Designing a minibinder for fission yeast Tum1

A lone tryptophan sits among leucines and a proline at this site on Tum1, the probable 3-mercaptopyruvate sulfurtransferase of Schizosaccharomyces pombe. Beside that nonpolar patch runs a loop rich in glutamate.

Target sequence: MFSVGKKISFILPIKGVLQKLKDNAQKTVLLDATWYLPTDTKNGKKEYLESRLPGAQYFDIDEAKDHKNPLPHMLPPADEFASYVGKLGIDRNTNVIIYDRKGFFSSPRVFWTFKVFGHEHVFLFPNAFNAWKTEGLELETGEPRTPKPVVYEGAKLNKDLVASFDDIVKVIESPDAAGVHIVDARAHERFLGNVPESRPGLASGHIPTSINIPFTETTAAGITAPKPEEDLEKVFSSHGLTDKSVPIITSCGSGVTASVLFAALKECGFKDVRVYDESWSGYGKRANEDSSLLATGP

Starting binder, 81 residues: DLEKVEKYIIMAYWLFELAREYLEEGKYDEALELVNLALKYAHRAHELSKKYGHTDLAEEAKRMIEEIEKLRQEIEDAMQS

All structures and binding outcomes here are computational estimates, and none has been measured. Each mutant is made from and compared with the reference, the best design so far. Target residues are labelled as such, and all others belong to the binder.

1. What does Met11Leu + Glu21Tyr + Lys27Gln + Tyr41Trp do? In the first helix, Met11 rests on target Leu18, Trp132 and Leu137, and Glu21 pairs with target Arg145. Loop residue Lys27 hydrogen-bonds to target Pro144 and Thr146, and second-helix Tyr41 to the backbone of target Glu138. Result: The set is predicted to be very harmful and is dropped. The binder cannot be placed reliably, and with so many contacts altered, no one substitution can be blamed.

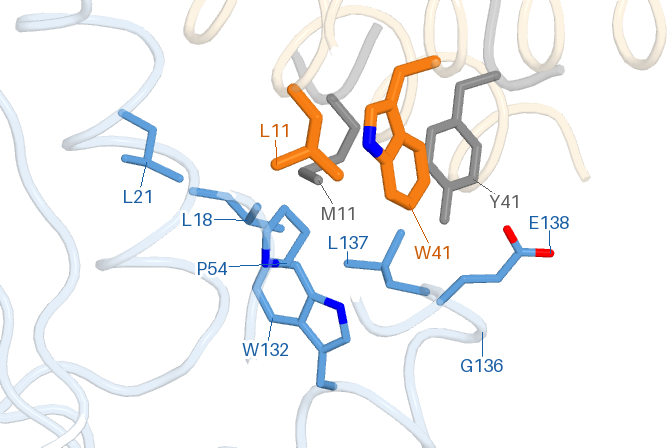
Met11Leu and Tyr41Trp near target Trp132, Leu137 and Glu138, with old side chains gray, new ones orange and target residues blue. Dashes in these pictures mark polar contacts in a single prediction; a bond that most other predictions lack is treated as absent in the text.

2. How does Glu3Thr + Lys4Glu + Leu18Phe + Glu30Arg + Glu33Gln fare? Glu3 pairs with target Lys15, Lys4 has no steady partner, and Leu18 lies against target Pro54 and Gly55. In the second helix, Glu30 sits near target Glu143, and Glu33 hydrogen-bonds to target Thr141. Result: By the model, this mutant is more likely to bind, and it becomes the reference. Arg30 forms a salt bridge with target Glu140, Phe18 meets target Gly55 and Arg145, and positions 3 and 33 lose their contacts. Replacing a negative charge with a positive one beside the acidic loop plausibly helps, though that substitution is not tested alone.

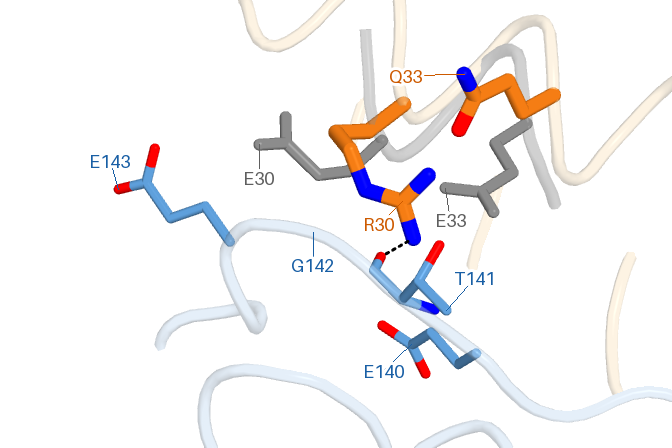
Glu30Arg and Glu33Gln beside target Glu140, Thr141, Gly142 and Glu143.

3. What follows from Met11Tyr + Phe18Leu? Met11 occupies the nonpolar patch around target Trp132, while Phe18 touches target Gly55 and Arg145. Result: The pair is predicted to be harmful, so the reference stands. Tyr11 reaches target Pro54 and the backbone of target Glu138 but leaves target Leu18, and Ile10 loses target Leu21. The rigid ring may fit the patch less well than flexible methionine.

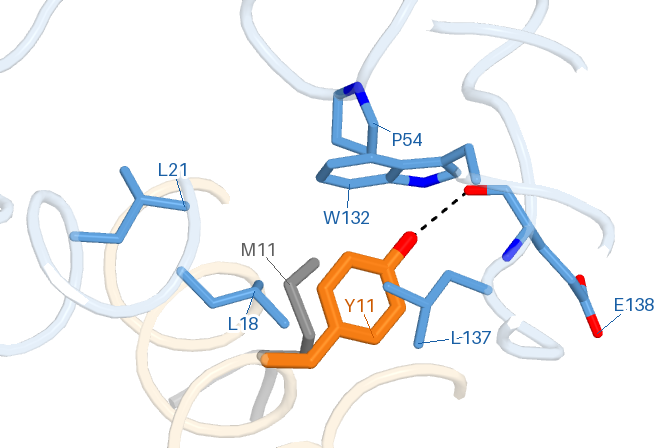
Met11Tyr among target Leu18, Pro54, Trp132 and Leu137.

4. What about Phe18Leu + Tyr41Trp? Phe18 lies by target Gly55 and Arg145, and Tyr41 leans on target Leu137 while bonding to the backbone of target Glu138. Result: Binding is far less likely, by the model, and neither substitution stays. No dependable arrangement emerges. Both mutants carrying Trp41 so far behave this way, suggesting that tyrosine's hydroxyl or smaller ring matters.

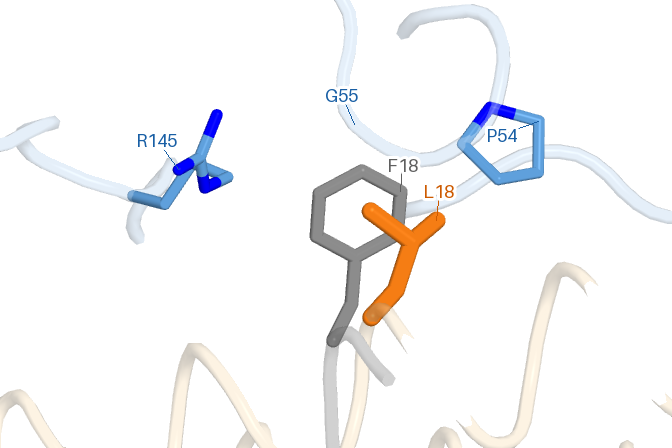
Phe18Leu beside target Pro54, Gly55 and Arg145.

5. How does Phe18Leu + Leu37Ile compare? The ring by target Arg145 is replaced again, along with second-helix Leu37, which rests against target Glu138. Result: The pair is predicted to be harmless but brings no gain, leaving the reference unchanged. Leu18 touches target Pro54, Gly55 and Arg145, and Ile37 keeps target Glu138, although Arg30 loses its salt bridge. Leucine seems adequate at 18, which points to Tyr11 and Trp41 in the previous two setbacks.

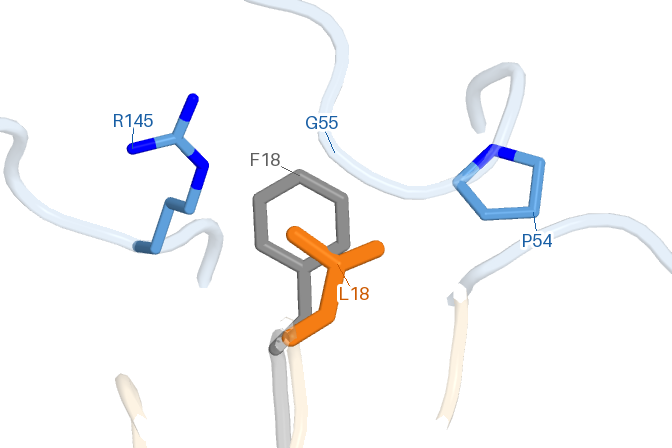
Phe18Leu with target Pro54, Gly55 and Arg145 around it.

6. What does Glu17Leu + Gln33Glu change? Neither first-helix Glu17 nor Gln33 has a steady target contact. Result: The substitutions are predicted to be helpful, and both are kept. Leu17 meets target Gln26, while Glu33 only grazes target Thr141. Tyr13 and Trp14 gain contact with target Ala25, and Tyr13 hydrogen-bonds to target Gln26. A nonpolar residue at 17 may help the helix settle against this loop.

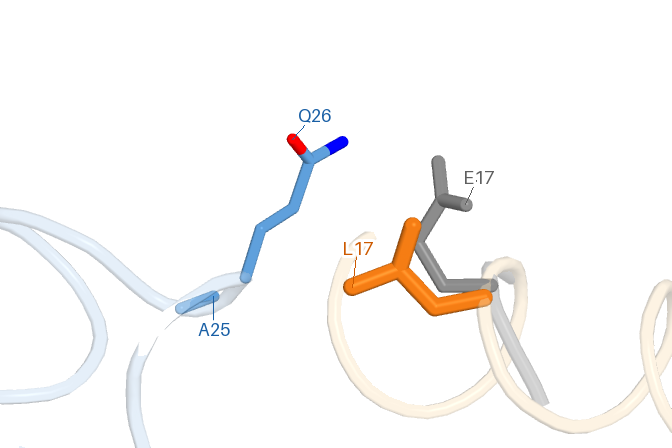
Glu17Leu next to target Ala25 and Gln26.

7. What happens with Leu15Tyr + Phe18Gly + Glu25Ser? Along the first helix, Leu15 touches target Pro54, Phe18 target Gly55 and Arg145, and Glu25 target Arg145 and Thr146. Result: This mutant is much less likely to bind, by the model, and is set aside. Tyr15 adds a hydrogen bond to the backbone of target Glu138, but Gly18 hardly reaches the target and Ser25 has no lasting contact. Lost packing probably outweighs the new bonds, and glycine may also weaken the helix.

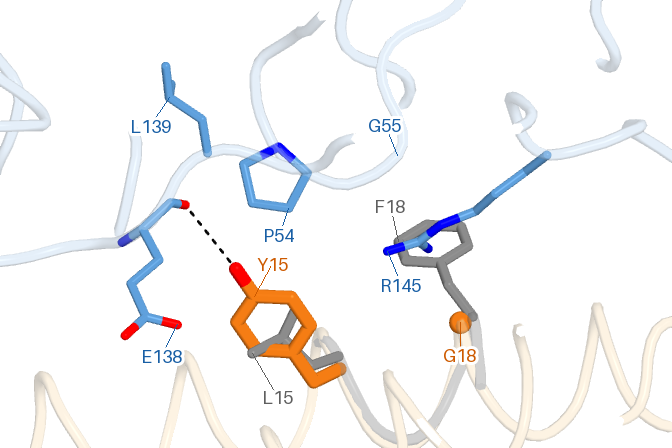
Leu15Tyr and Phe18Gly near target Pro54, Gly55, Glu138 and Arg145.

8. Where does Thr3Met + Glu4Arg + Leu17Glu + Phe18Leu + Glu33Gln lead? Thr3 and Glu4 lack steady partners, Leu17 touches target Gln26, Phe18 meets target Gly55 and Arg145, and Glu33 brushes target Thr141. Result: Predicted to be slightly helpful, the set becomes the reference. Met3 lies against target Lys15, Leu18 adds target Pro54, and Gln33 hydrogen-bonds to target Thr141. Together these gains may just offset losses at positions 6, 7 and 17.

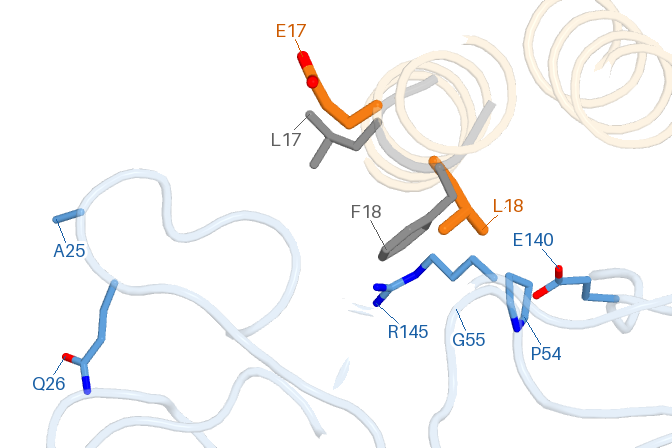
Phe18Leu and Leu17Glu with target Ala25, Gln26, Pro54, Gly55 and Arg145.

9. What comes of Met3Thr + Arg4Glu + Leu37Phe? Met3 touches target Lys15, Arg4 has no regular partner, and Leu37 rests on target Glu138. Result: The combination is predicted to be very harmful and is discarded. The binder's position becomes uncertain. Since earlier references carry Thr3 and Glu4, the likeliest cause is a ring too bulky for position 37.

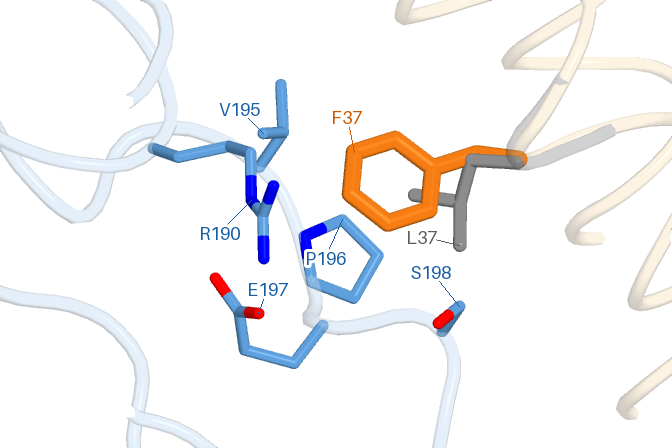
Leu37Phe, with the reference binder overlaid on the mutant's pose, near target Arg190, Val195, Pro196 and Glu197.

10. How does Arg4Glu + Glu17Leu fare? Neither outgoing residue contacts the target consistently. Result: The model makes binding slightly more likely, and both substitutions carry forward. Leu17 skims target Ala25 and Gln26, Glu6 regains a salt bridge with target Lys22, and Lys7 again meets target Leu18 and Leu137. Glu4 sits near the like charge of target Glu135, so the benefit may come from better seating of the whole helix.

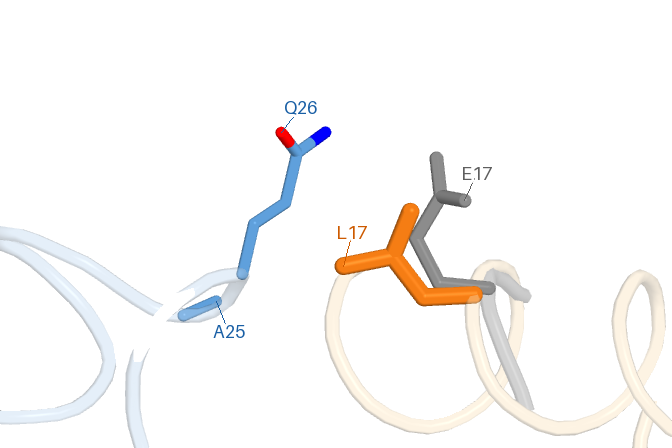
Glu17Leu alongside target Ala25 and Gln26.

11. What does Met3Thr + Leu17Glu + Leu37Arg do? In this reference Met3 has no steady contact, Leu17 skims target Ala25 and Gln26, and Leu37 lies on target Glu138. Result: The set is predicted to be harmful and is not kept. Arg37 gains a salt bridge with target Glu138 and a bond to the backbone of target Leu139. However, Glu6 loses target Lys22, and Tyr13 and Trp14 lose target Ala25. These first-helix losses may cost more than an exposed charge pair returns.

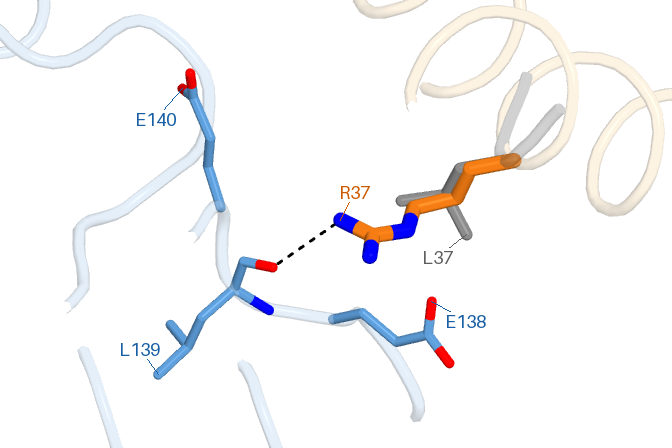
Leu37Arg beside target Glu138, Leu139 and Glu140.

12. What about Met3Thr + Met11Leu + Leu17Glu? Met3 and Leu17 touch little, while Met11 contacts target Leu18, Trp132 and Leu137. Result: By the model, the mutant is far less likely to bind, and the reference holds. As in the other Leu11 mutant, no trustworthy placement is found. Branched leucine may lack the reach of methionine, although Met11Leu is never tested alone.

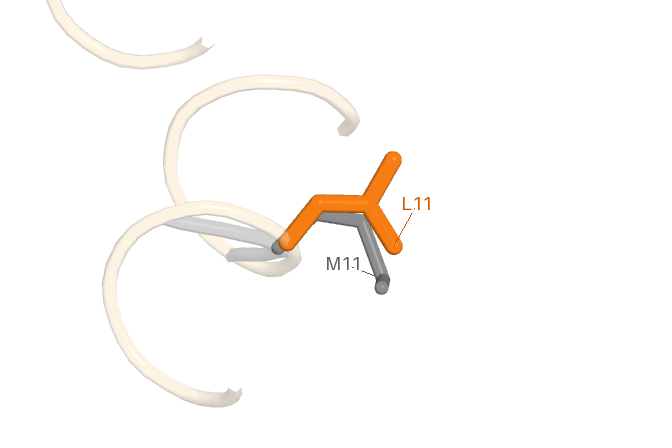
Met11Leu, with the reference binder overlaid on the mutant's pose.

13. How does Met3Thr + Glu6Tyr + Leu17Glu compare? Met3 and Leu17 are again peripheral, and first-helix Glu6 pairs with target Lys22. Result: These substitutions are predicted to be very harmful, and none stays. Thr3 touches target Lys15, but Tyr6 finds no steady partner, and Tyr13 and Trp14 lose target Ala25. The missing salt bridge may contribute, but mutant 8 also lacks it, so contacts do not fully explain the size of the drop.

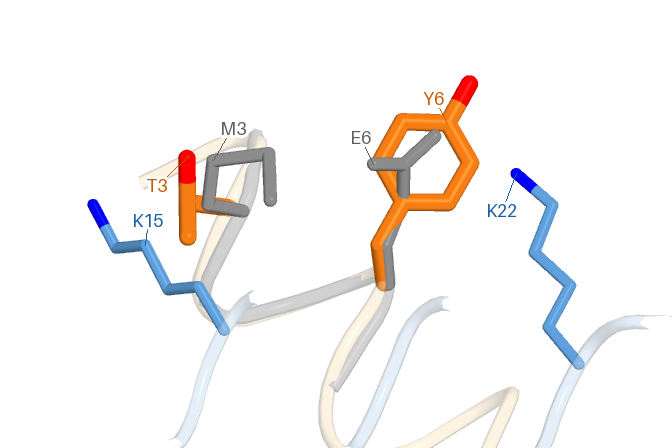
Met3Thr and Glu6Tyr near target Lys15 and Lys22.

14. What does Leu34Met change? Leu34, in the second helix, rests against target Glu140. Result: The substitution is predicted to be slightly helpful and is kept. Met34 has the same partner, while Tyr13 regains its hydrogen bond to target Gln26 and Leu18 loses target Arg145. The contacts offer no clear explanation.

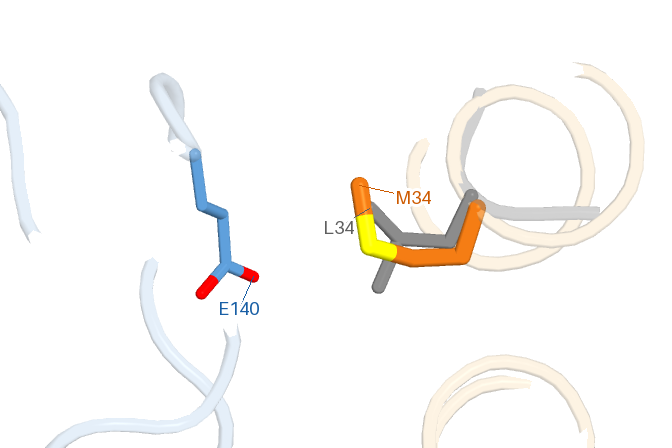
Leu34Met against target Glu140.

Mutant 14 is the best design overall and, by the model, far more likely to bind than the start. It carries Glu3Met + Lys4Glu + Glu17Leu + Glu30Arg + Glu33Gln + Leu34Met.

Final sequence: DLMEVEKYIIMAYWLFLLAREYLEEGKYDRALQMVNLALKYAHRAHELSKKYGHTDLAEEAKRMIEEIEKLRQEIEDAMQS

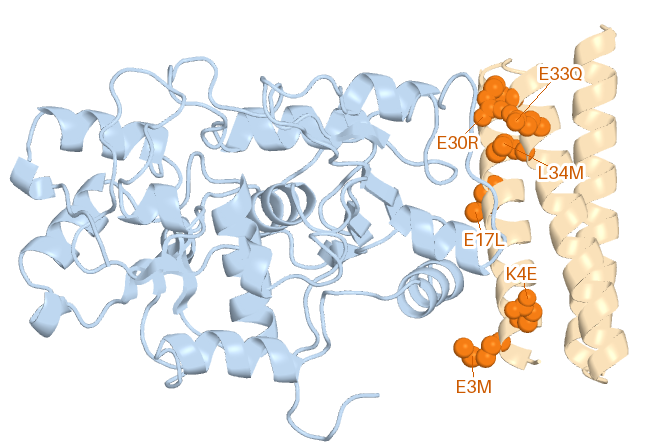
The final complex, with the target pale blue, the binder pale orange and side chains that differ from the start as orange spheres.

The predictions favor a nonpolar first-helix face of Ile10, Met11, Trp14, Leu15 and Leu18 over target Leu18, Leu21, Pro54, Trp132 and Leu137. Position 18 also accepts phenylalanine, and leucine at 17 tends to accompany closer packing on target Ala25. Complementary charges surround this face: Glu6 and Glu21 meet target Lys22 and Arg145, while Lys7, Arg30 and Lys40 meet target Glu135, Glu140 and Glu138.

Along the acidic loop, the predictions favor hydrogen bonds to the target backbone from Tyr22, Glu25, Lys27 and Tyr41, with leucine or isoleucine at 37 and, narrowly, methionine at 34. They argue against leucine or tyrosine at 11, tyrosine at 6, glycine at 18, phenylalanine or arginine at 37 and tryptophan at 41, though each warning rests on mutants with several substitutions.